# Designing a minibinder against a short subunit dehydrogenase from *Bradyrhizobium*

The target is a short subunit dehydrogenase from *Bradyrhizobium*, and the binder is a minibinder of 91 residues.

Target sequence: MVARGWGRIIFISTSLDTMLDPGHVMYGMTKASGEAFIAALAASLRSTGVTANVLLPGGPIATRMAAEMGDPKALLQPEIMAAPITWLASDASSDVTGRRFIAAKWNTALPPAQAAQAASSPAAWAGYGDTSIKPL

Starting binder sequence: MIIIDRDKKTLRIVNFPKGKGELEMPLEDAMGKDGTFRLDAKKVLEVIDEYEKVDPSEAIKSFREYVKKNAKNGILSLSLVTFMRVVAAFQ

Backbone model:
Amino acid sequence: MVARGWGRIIFISTSLDTMLDPGHVMYGMTKASGEAFIAALAASLRSTGVTANVLLPGGPIATRMAAEMGDPKALLQPEIMAAPITWLASDASSDVTGRRFIAAKWNTALPPAQAAQAASSPAAWAGYGDTSIKPL
Amino acid sequence: MIIIDRDKKTLRIVNFPKGKGELEMPLEDAMGKDGTFRLDAKKVLEVIDEYEKVDPSEAIKSFREYVKKNAKNGILSLSLVTFMRVVAAFQ
């Protein structure tokens, strides 16, 4: 996608534990690749008015299976996504890009900018992506 | 993946990276005054059909039945909760 002016790209991801679950190899691969794509895209879109961020639920989240089981508590988990998605889609988040948001950590009792800061970290596993090796 | 483009005035839900079906709607309609999303039910069902070709699941089948049951005059109105379930089905 080539975007100019104003845009918001929000990739829905999952926790690293789920990403690496051997019972869901294709699901994990898809989420990992998307998160890496967002991190790279955010860097390429700096100063364009377009932001790219990752959002994941952040707890024991009902997936397709929990919805099929009909657990009402599992069905409440999508609601935790509402506040961070709304803020990421707003003008208030114009300076925020390349970040990974955990919805379960979003405290709605705080002002949204403070909630966003507390609920986020750099996307794509910062610290693990540096493969540069310097001579001793 | 959710893509909001103010210049095109569109909201898109895209199944990244496979490029399966996508749902695109005008931004104004997606952010209705009462806090709901109003979608063309026929287009939603077409997207569901395309998605199901590559990922048949009980979740997408349940969403299809929800759309058929809750659309009125070709319009599906979604709460934010239900909208998030649509997003999850495209992941």

Everything below, structures and outcomes alike, is what a structure prediction model expects; none of it has been measured, and real binding may differ.

The target site combines a strand, G7 to I12, with two helical stretches, T30 to I38 and P78 to A89, and the loops around W6 and D91. The strand is largely greasy (I9, I10, F11, I12), while K31, E79 and D91 add charge at the edges. In the starting model, the binder's strand 1 (M1 to I4) lies along the target strand: I2 and I4 pair backbone to backbone with I10 and R8, M1 packs against I9 and F11, and I4 against W6, R8 and A89. The binder's R6 stacks on W6 and forms a salt bridge with D91. Its helix 3 (L80, V81, M84, R85) covers the target's second helical stretch, and F16 and P17 reach F11, F37 and T30.

## 1. I2Y

This substitution changes the second residue of the binder's strand 1, where I2 pairs through its backbone with the target's I10. Relative to the working design, I2Y is predicted to disfavor complex formation strongly. The mutant has no reliably placed interface, so its new contacts cannot be described. A likely reason is size: tyrosine is much bulkier than isoleucine, at a position held close to the target strand.

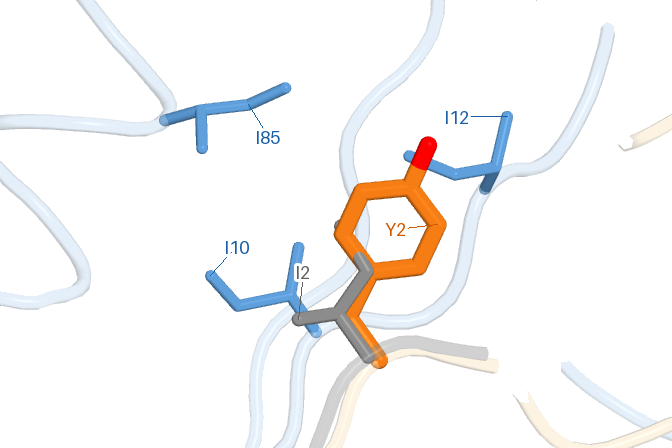
Close-up of I2Y with the target's I10, I12 and I85; the old side chain is gray, the new one orange and the target's residues blue. Here and below, any dashes link polar atoms that lie close in one sampled model; the text goes by what most predictions agree on, which may be fewer bonds.

## 2. M1K/A59S

The binder's M1 opens strand 1 and packs against the target's I9 and F11. A59, in helix 2, only grazes E68. Predicted affinity following M1K/A59S is much lower. The model no longer settles on one arrangement of the two chains. Lysine would bring a positive charge to a greasy patch, which may be the main cost, although the two substitutions are not separated.

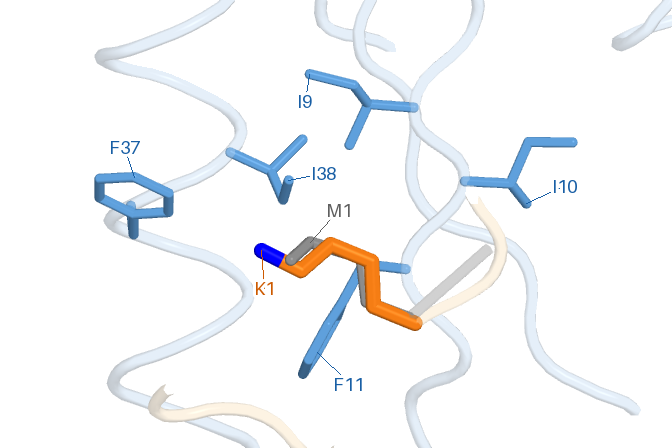
Close-up of M1K with the target's I9, I10, F11, F37 and I38.

## 3. R6E/D7L

Both substitutions fall in the loop after strand 1. The binder's R6 pairs with the target's W6 through its backbone, stacks on the same residue, and forms a salt bridge with D91; D7 brushes R4, G5 and W6. What R6E/D7L produces, where the target is concerned, is far weaker predicted binding, again without a dependable interface. Glutamate at position 6 would set a negative charge against D91 in place of a favorable pairing, a plausible cause, though D7L may contribute.

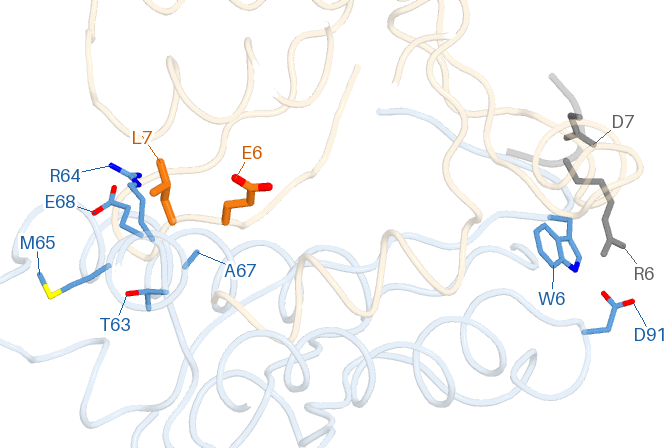
Close-up of R6E and D7L, the mutant laid onto the earlier design's pose, with the target's W6, T63, R64, M65, A67, E68 and D91.

## 4. N15S/L80I

The binder's N15 has no steady contact with the target, while L80, in helix 3, packs against A82. Per the model, N15S/L80I probably leaves recognition of the target intact, and the working design is kept. The binder shifts on the surface: I80 now meets P78 and M81, and the side chain of Q91 bonds to the backbone of I12 instead of to K31 while packing on F11. In exchange, R6 loses its backbone pairing with W6, and F16 its contact with F11. Gains and losses may roughly cancel, as both side chains at position 80 are greasy and similar in size.

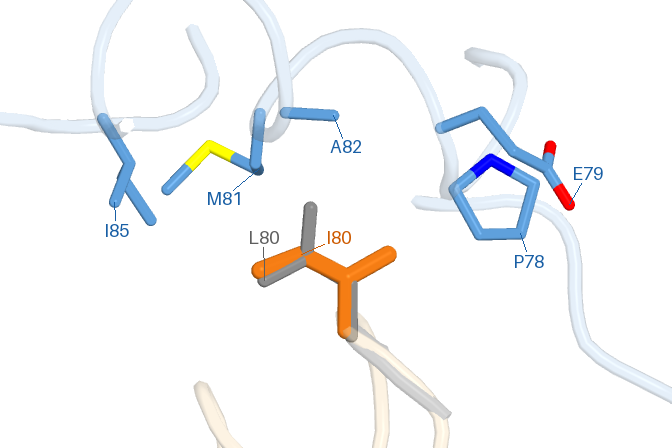
Close-up of L80I, the old binder laid onto the new pose, with the target's P78, E79, M81, A82 and I85.

## 5. I2V/E58R

Position 2 changes again, this time to a smaller residue, alongside E58 in helix 2, which has no steady contact with the target. The I2V/E58R mutant is predicted to underperform the working design, and its interface is not placed with confidence. Valine is slightly smaller than isoleucine and may fill the strand position less well, but the charge reversal at position 58 could equally matter.

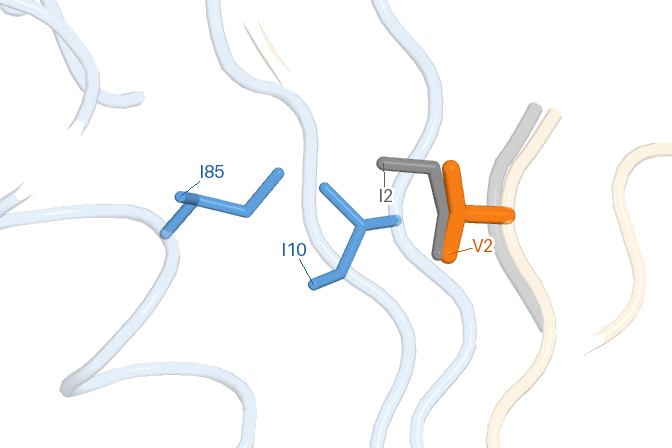
Close-up of I2V with the target's I10 and I85.

## 6. I3M/E58V

In the working design, the binder's I3 packs against the target's own M1; E58 touches nothing steadily. Relative to the working design, I3M/E58V is expected to disfavor complex formation. No clear interface emerges. The contacts do not explain this: methionine is also greasy, and this mutant, like the previous one, removes the negative charge at position 58, so the cause stays open.

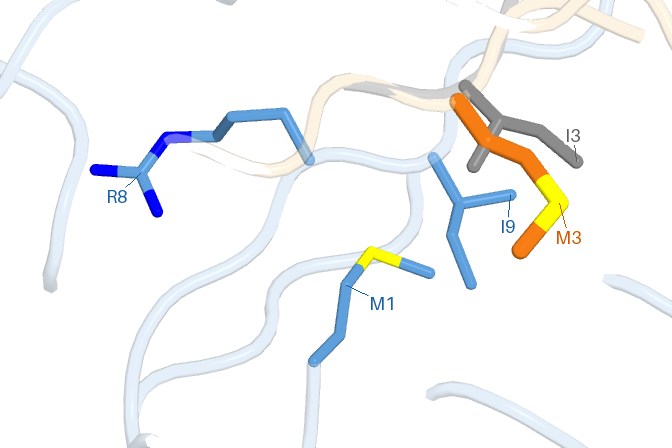
Close-up of I3M with the target's M1, R8 and I9.

## 7. K68E/L80P

The binder's K68, in helix 2, has no steady target contact, and L80 packs against A82. Predicted affinity following K68E/L80P turns out higher, and both substitutions are carried forward. P80 keeps the contact with A82, and E68 still touches nothing on the target. The gains lie elsewhere: I2 packs on I12, I3 on I9, and M31 on T86. Proline is compact and nonpolar enough to keep the greasy contact at position 80, but how either substitution brings about the distant gains is not evident.

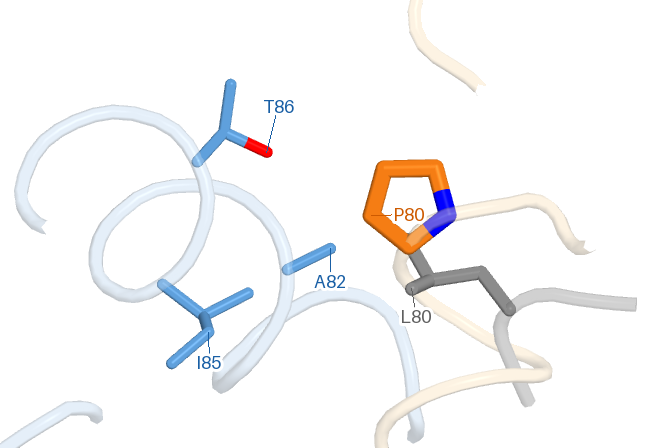
Close-up of L80P with the target's A82, I85 and T86.

## 8. S57G/A59G

These substitutions sit at and just before the binder's helix 2. S57 grazes the target's E68, and A59 has no steady contact. What S57G/A59G produces, where the target is concerned, is weaker predicted binding, so neither is kept. Both glycines are without steady contacts, I2 loses I12, M31 loses T86, and R85 moves from P78 to L75. Glycine is the most flexible residue and may loosen this part of the binder, an indirect effect that the contacts alone cannot confirm.

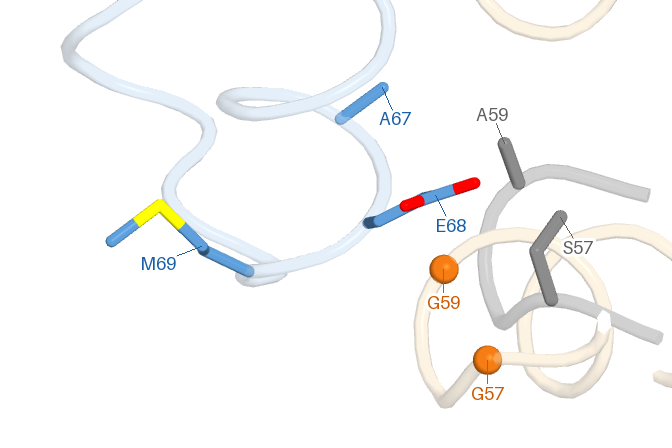
Close-up of A59G and S57G with the target's A67, E68 and M69.

## 9. F90L

This single substitution lies near the end of the binder's helix 3, where F90 has no steady contact with the target. Per the model, F90L probably enhances recognition of the target, and it joins the working design. L90 does no more than graze R64. So faint a touch hardly accounts for the gain, and the contacts offer no other explanation.

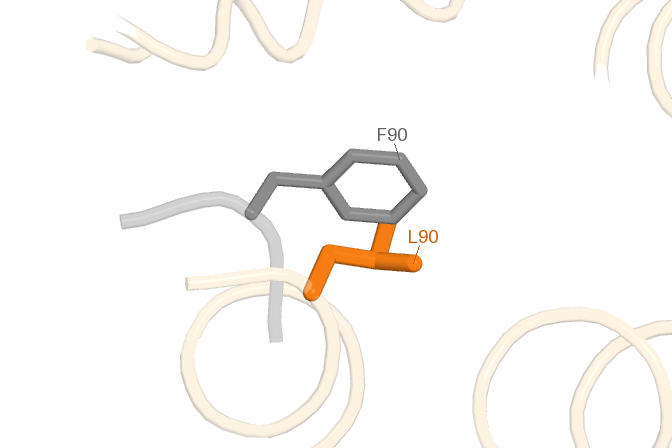
Close-up of F90L, with no target residue close enough to be drawn.

## 10. K8A/P80R

The binder's K8, in the loop after strand 1, has no steady contact, and P80 packs against A82. The K8A/P80R mutant is predicted to fall far short of the working design. R80 still reaches A82 and adds a hydrogen bond to T86, yet the binder shifts: I2 loses I12, I3 loses I9, and R6 loses its backbone pairing with W6, while D7 gains R4. Arginine's length and charge may push helix 3 out of place, at a cost one hydrogen bond does not repay. K8A is not tested apart.

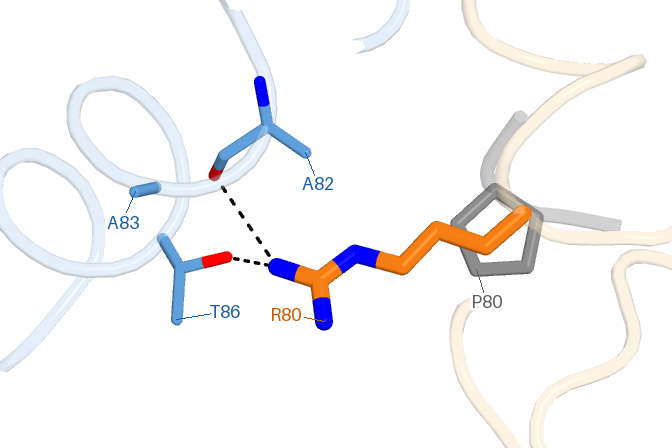
Close-up of P80R, the old binder laid onto the new pose, with the target's A82, A83 and T86.

## 11. I2Y

The first substitution returns in a changed background. The binder's I2 now packs on the target's I12 as well as pairing through its backbone with I10. Relative to the working design, I2Y again seems to disfavor complex formation, by a large predicted margin. The interface is once more unresolved. Tyrosine's bulk remains the likely obstacle, and here no second substitution clouds the reading.

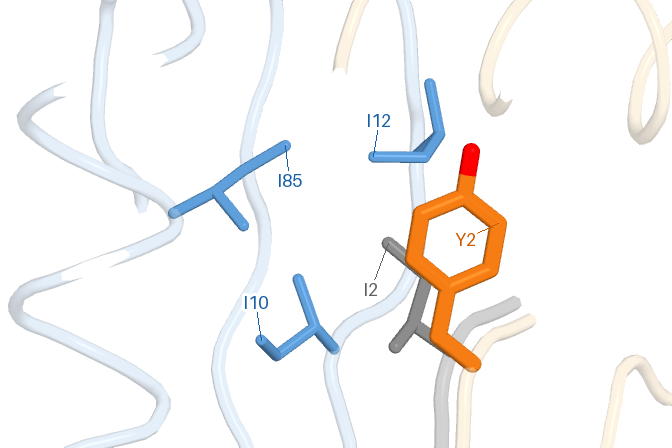
Close-up of I2Y with the target's I10, I12 and I85.

## 12. R6V/D7G

The binder's R6 again stacks on W6, pairs with it through the backbone and forms a salt bridge with D91; D7 grazes G5 and W6. Predicted affinity following R6V/D7G is far lower, with no trustworthy interface. Valine has no charge to offer D91, so the lost salt bridge is a reasonable suspect, although glycine at position 7 may also unsettle the loop.

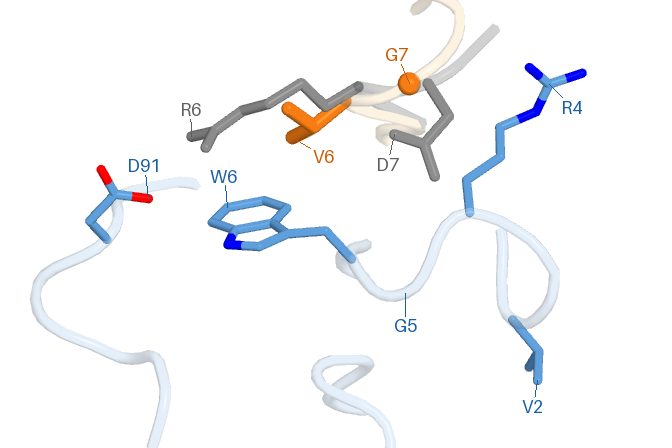
Close-up of R6V and D7G with the target's V2, R4, G5, W6 and D91.

## 13. K20R/D55F

Both positions lie in binder loops near the target's R64: K20 grazes it, and D55 forms a salt bridge with it. What K20R/D55F produces, where the target is concerned, is much weaker predicted binding, and the model places no interface firmly. K20R preserves the positive charge, whereas phenylalanine cannot pair with R64 as aspartate does. The loss at position 55 is therefore the likelier cause, without being isolated.

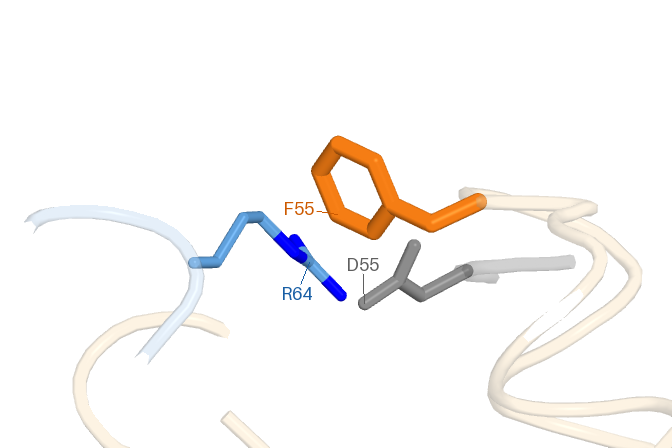
Close-up of D55F, the mutant laid onto the earlier design's pose, with the target's R64.

## 14. M1L/R85M

The binder's M1 packs against I9 and F11, while R85, in helix 3, packs on P78 and forms a salt bridge with E79. Per the model, M1L/R85M probably impairs recognition of the target severely, and no settled interface remains. Leucine is still greasy, but methionine cannot replace arginine's charge opposite E79. That points towards position 85, though only tentatively, since the two changes come together.

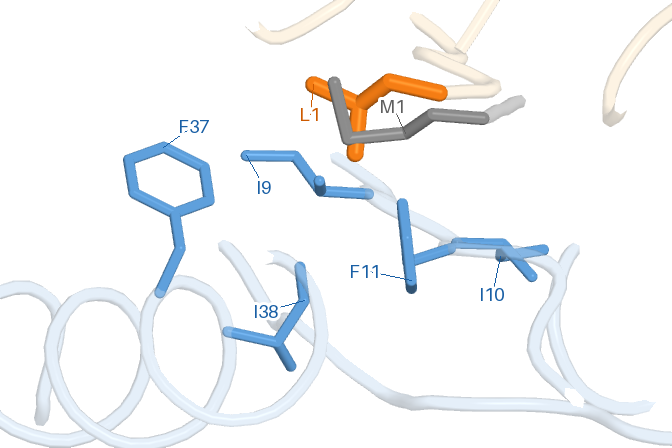
Close-up of M1L with the target's I9, I10, F11, F37 and I38.

## 15. A30F/G32E

The binder's A30, in strand 4, and G32, in the loop that follows, have no steady contact with the target. The A30F/G32E mutant is predicted to outperform the working design by a wide margin, and both substitutions are carried forward. F30 packs on T86, A89 and S90; E32 packs on S90 and its side chain bonds to the backbone of D91, despite the like charge nearby. V81 also gains P78, M84 gains I12, and Q91 bonds to K31, while M31 loses T86 and A89, and F37 loses A89. The large aromatic ring probably fills space that alanine left empty; E32's share is not separated.

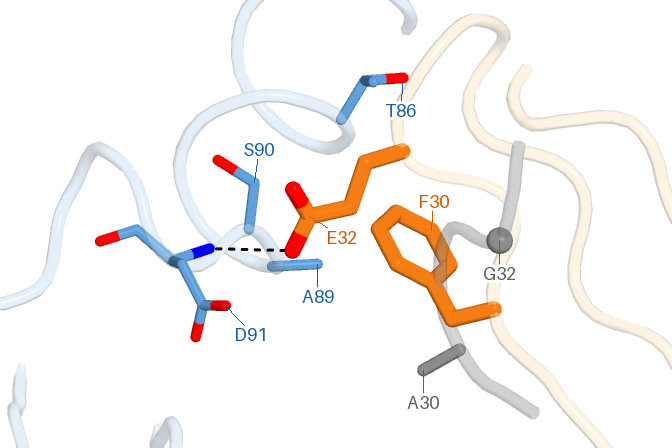
Close-up of A30F and G32E with the target's T86, A89, S90 and D91.

## 16. R6K/F30P

The binder's R6 stacks on W6 and pairs with D91, and F30 covers T86, A89 and S90. Relative to the working design, R6K/F30P is predicted to disfavor complex formation strongly. K6 keeps the packing and the salt bridge and even pairs with W6 through its backbone. P30, however, touches nothing steadily, and E32 loses S90 and D91; M31 returns to T86 and A89. Because K6 preserves its contacts, losing the aromatic ring at position 30 is the likelier cause.

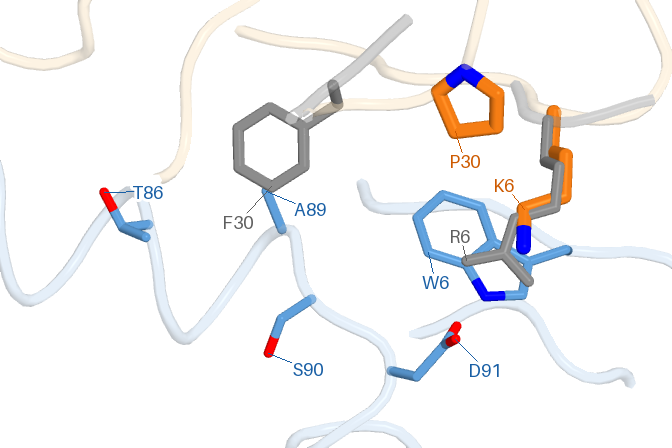
Close-up of R6K and F30P with the target's W6, T86, A89, S90 and D91.

## 17. I4D

The binder's I4, in strand 1, packs on W6, R8 and A89 and pairs with R8 through its backbone. Predicted affinity following I4D, a lone substitution, is far lower, and the interface can no longer be placed. Aspartate is short and charged, so it probably cannot replace isoleucine's greasy contact with W6 and A89, even with R8 nearby.

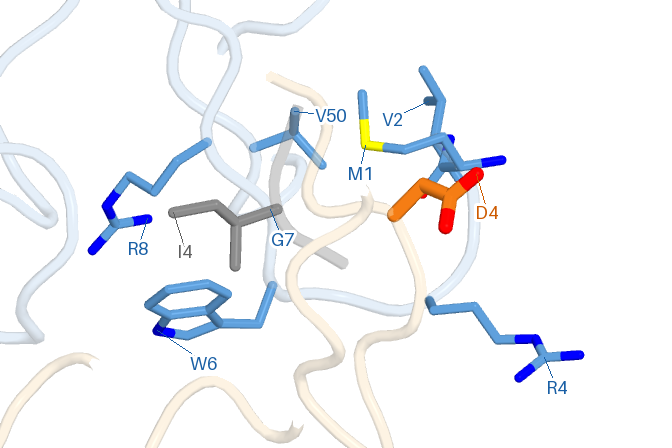
Close-up of I4D, the mutant laid onto the earlier design's pose, with the target's M1, V2, R4, W6, G7, R8 and V50.

## 18. D7E/P17V

The binder's D7 grazes R4, G5 and W6, and P17 packs on T30. What D7E/P17V produces, where the target is concerned, is essentially unaltered predicted binding, and the working design stays as it was. E7 still brushes G5 and W6. V17 loses T30 and F16 loses F37, but the side chain of R6 gains a hydrogen bond to the backbone of A89. Keeping the negative charge at position 7 is a mild change, and the new bond may offset the lost packing.

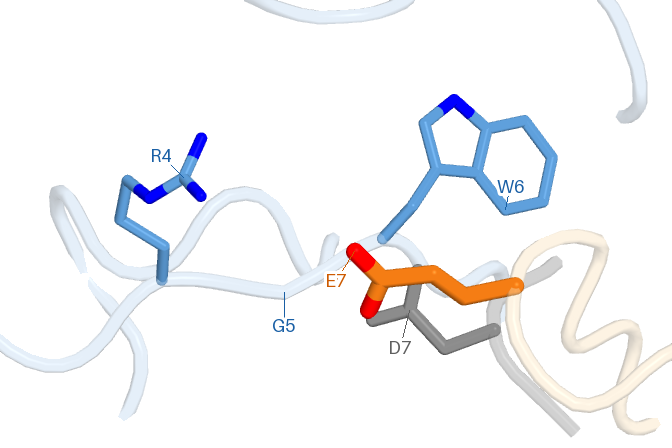
Close-up of D7E with the target's R4, G5 and W6.

## The final design

The best design overall is the A30F/G32E mutant, which also carries K68E, L80P and F90L. It is predicted to bind far better than the starting design, through a confidently modelled interface.

Final binder sequence: MIIIDRDKKTLRIVNFPKGKGELEMPLEDFMEKDGTFRLDAKKVLEVIDEYEKVDPSEAIKSFREYVEKNAKNGILSLSPVTFMRVVAALQ

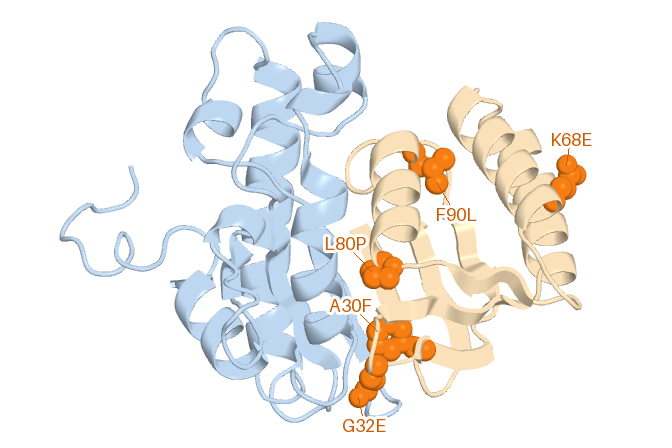
The whole final complex, with the target pale blue, the binder pale orange, and the side chains that differ from the start shown as orange spheres.

## What this target wants from a binder

The predictions favor a greasy binder strand laid along the target's G7 to I12. Position 2 suits isoleucine: tyrosine fails there twice on its own, and valine does worse in company with E58R. Position 4 also needs a greasy side chain, since aspartate alone undoes the interface. Methionine at position 1 and isoleucine at position 3 are best left in place, though every change there came with another.

Beside the strand, position 6 calls for a positive charge to meet D91 while covering W6. Glutamate and valine both accompany large losses, whereas lysine keeps the contacts, even though its mutant fails overall. An acid at position 55 facing R64, and arginine at position 85 facing E79, also look worth keeping, on less certain evidence.

Position 30 appears to want a large aromatic side chain over T86, A89 and S90; phenylalanine arrives with the largest gain, and its replacement by proline with a large loss. Glutamate at position 32 fits alongside it, but its own value is unproven. Position 80 favors a compact, nonpolar residue over A82, and long, charged arginine is best avoided. Leucine at position 90 helps for reasons the contacts do not show, a reminder that residues away from the interface can matter too.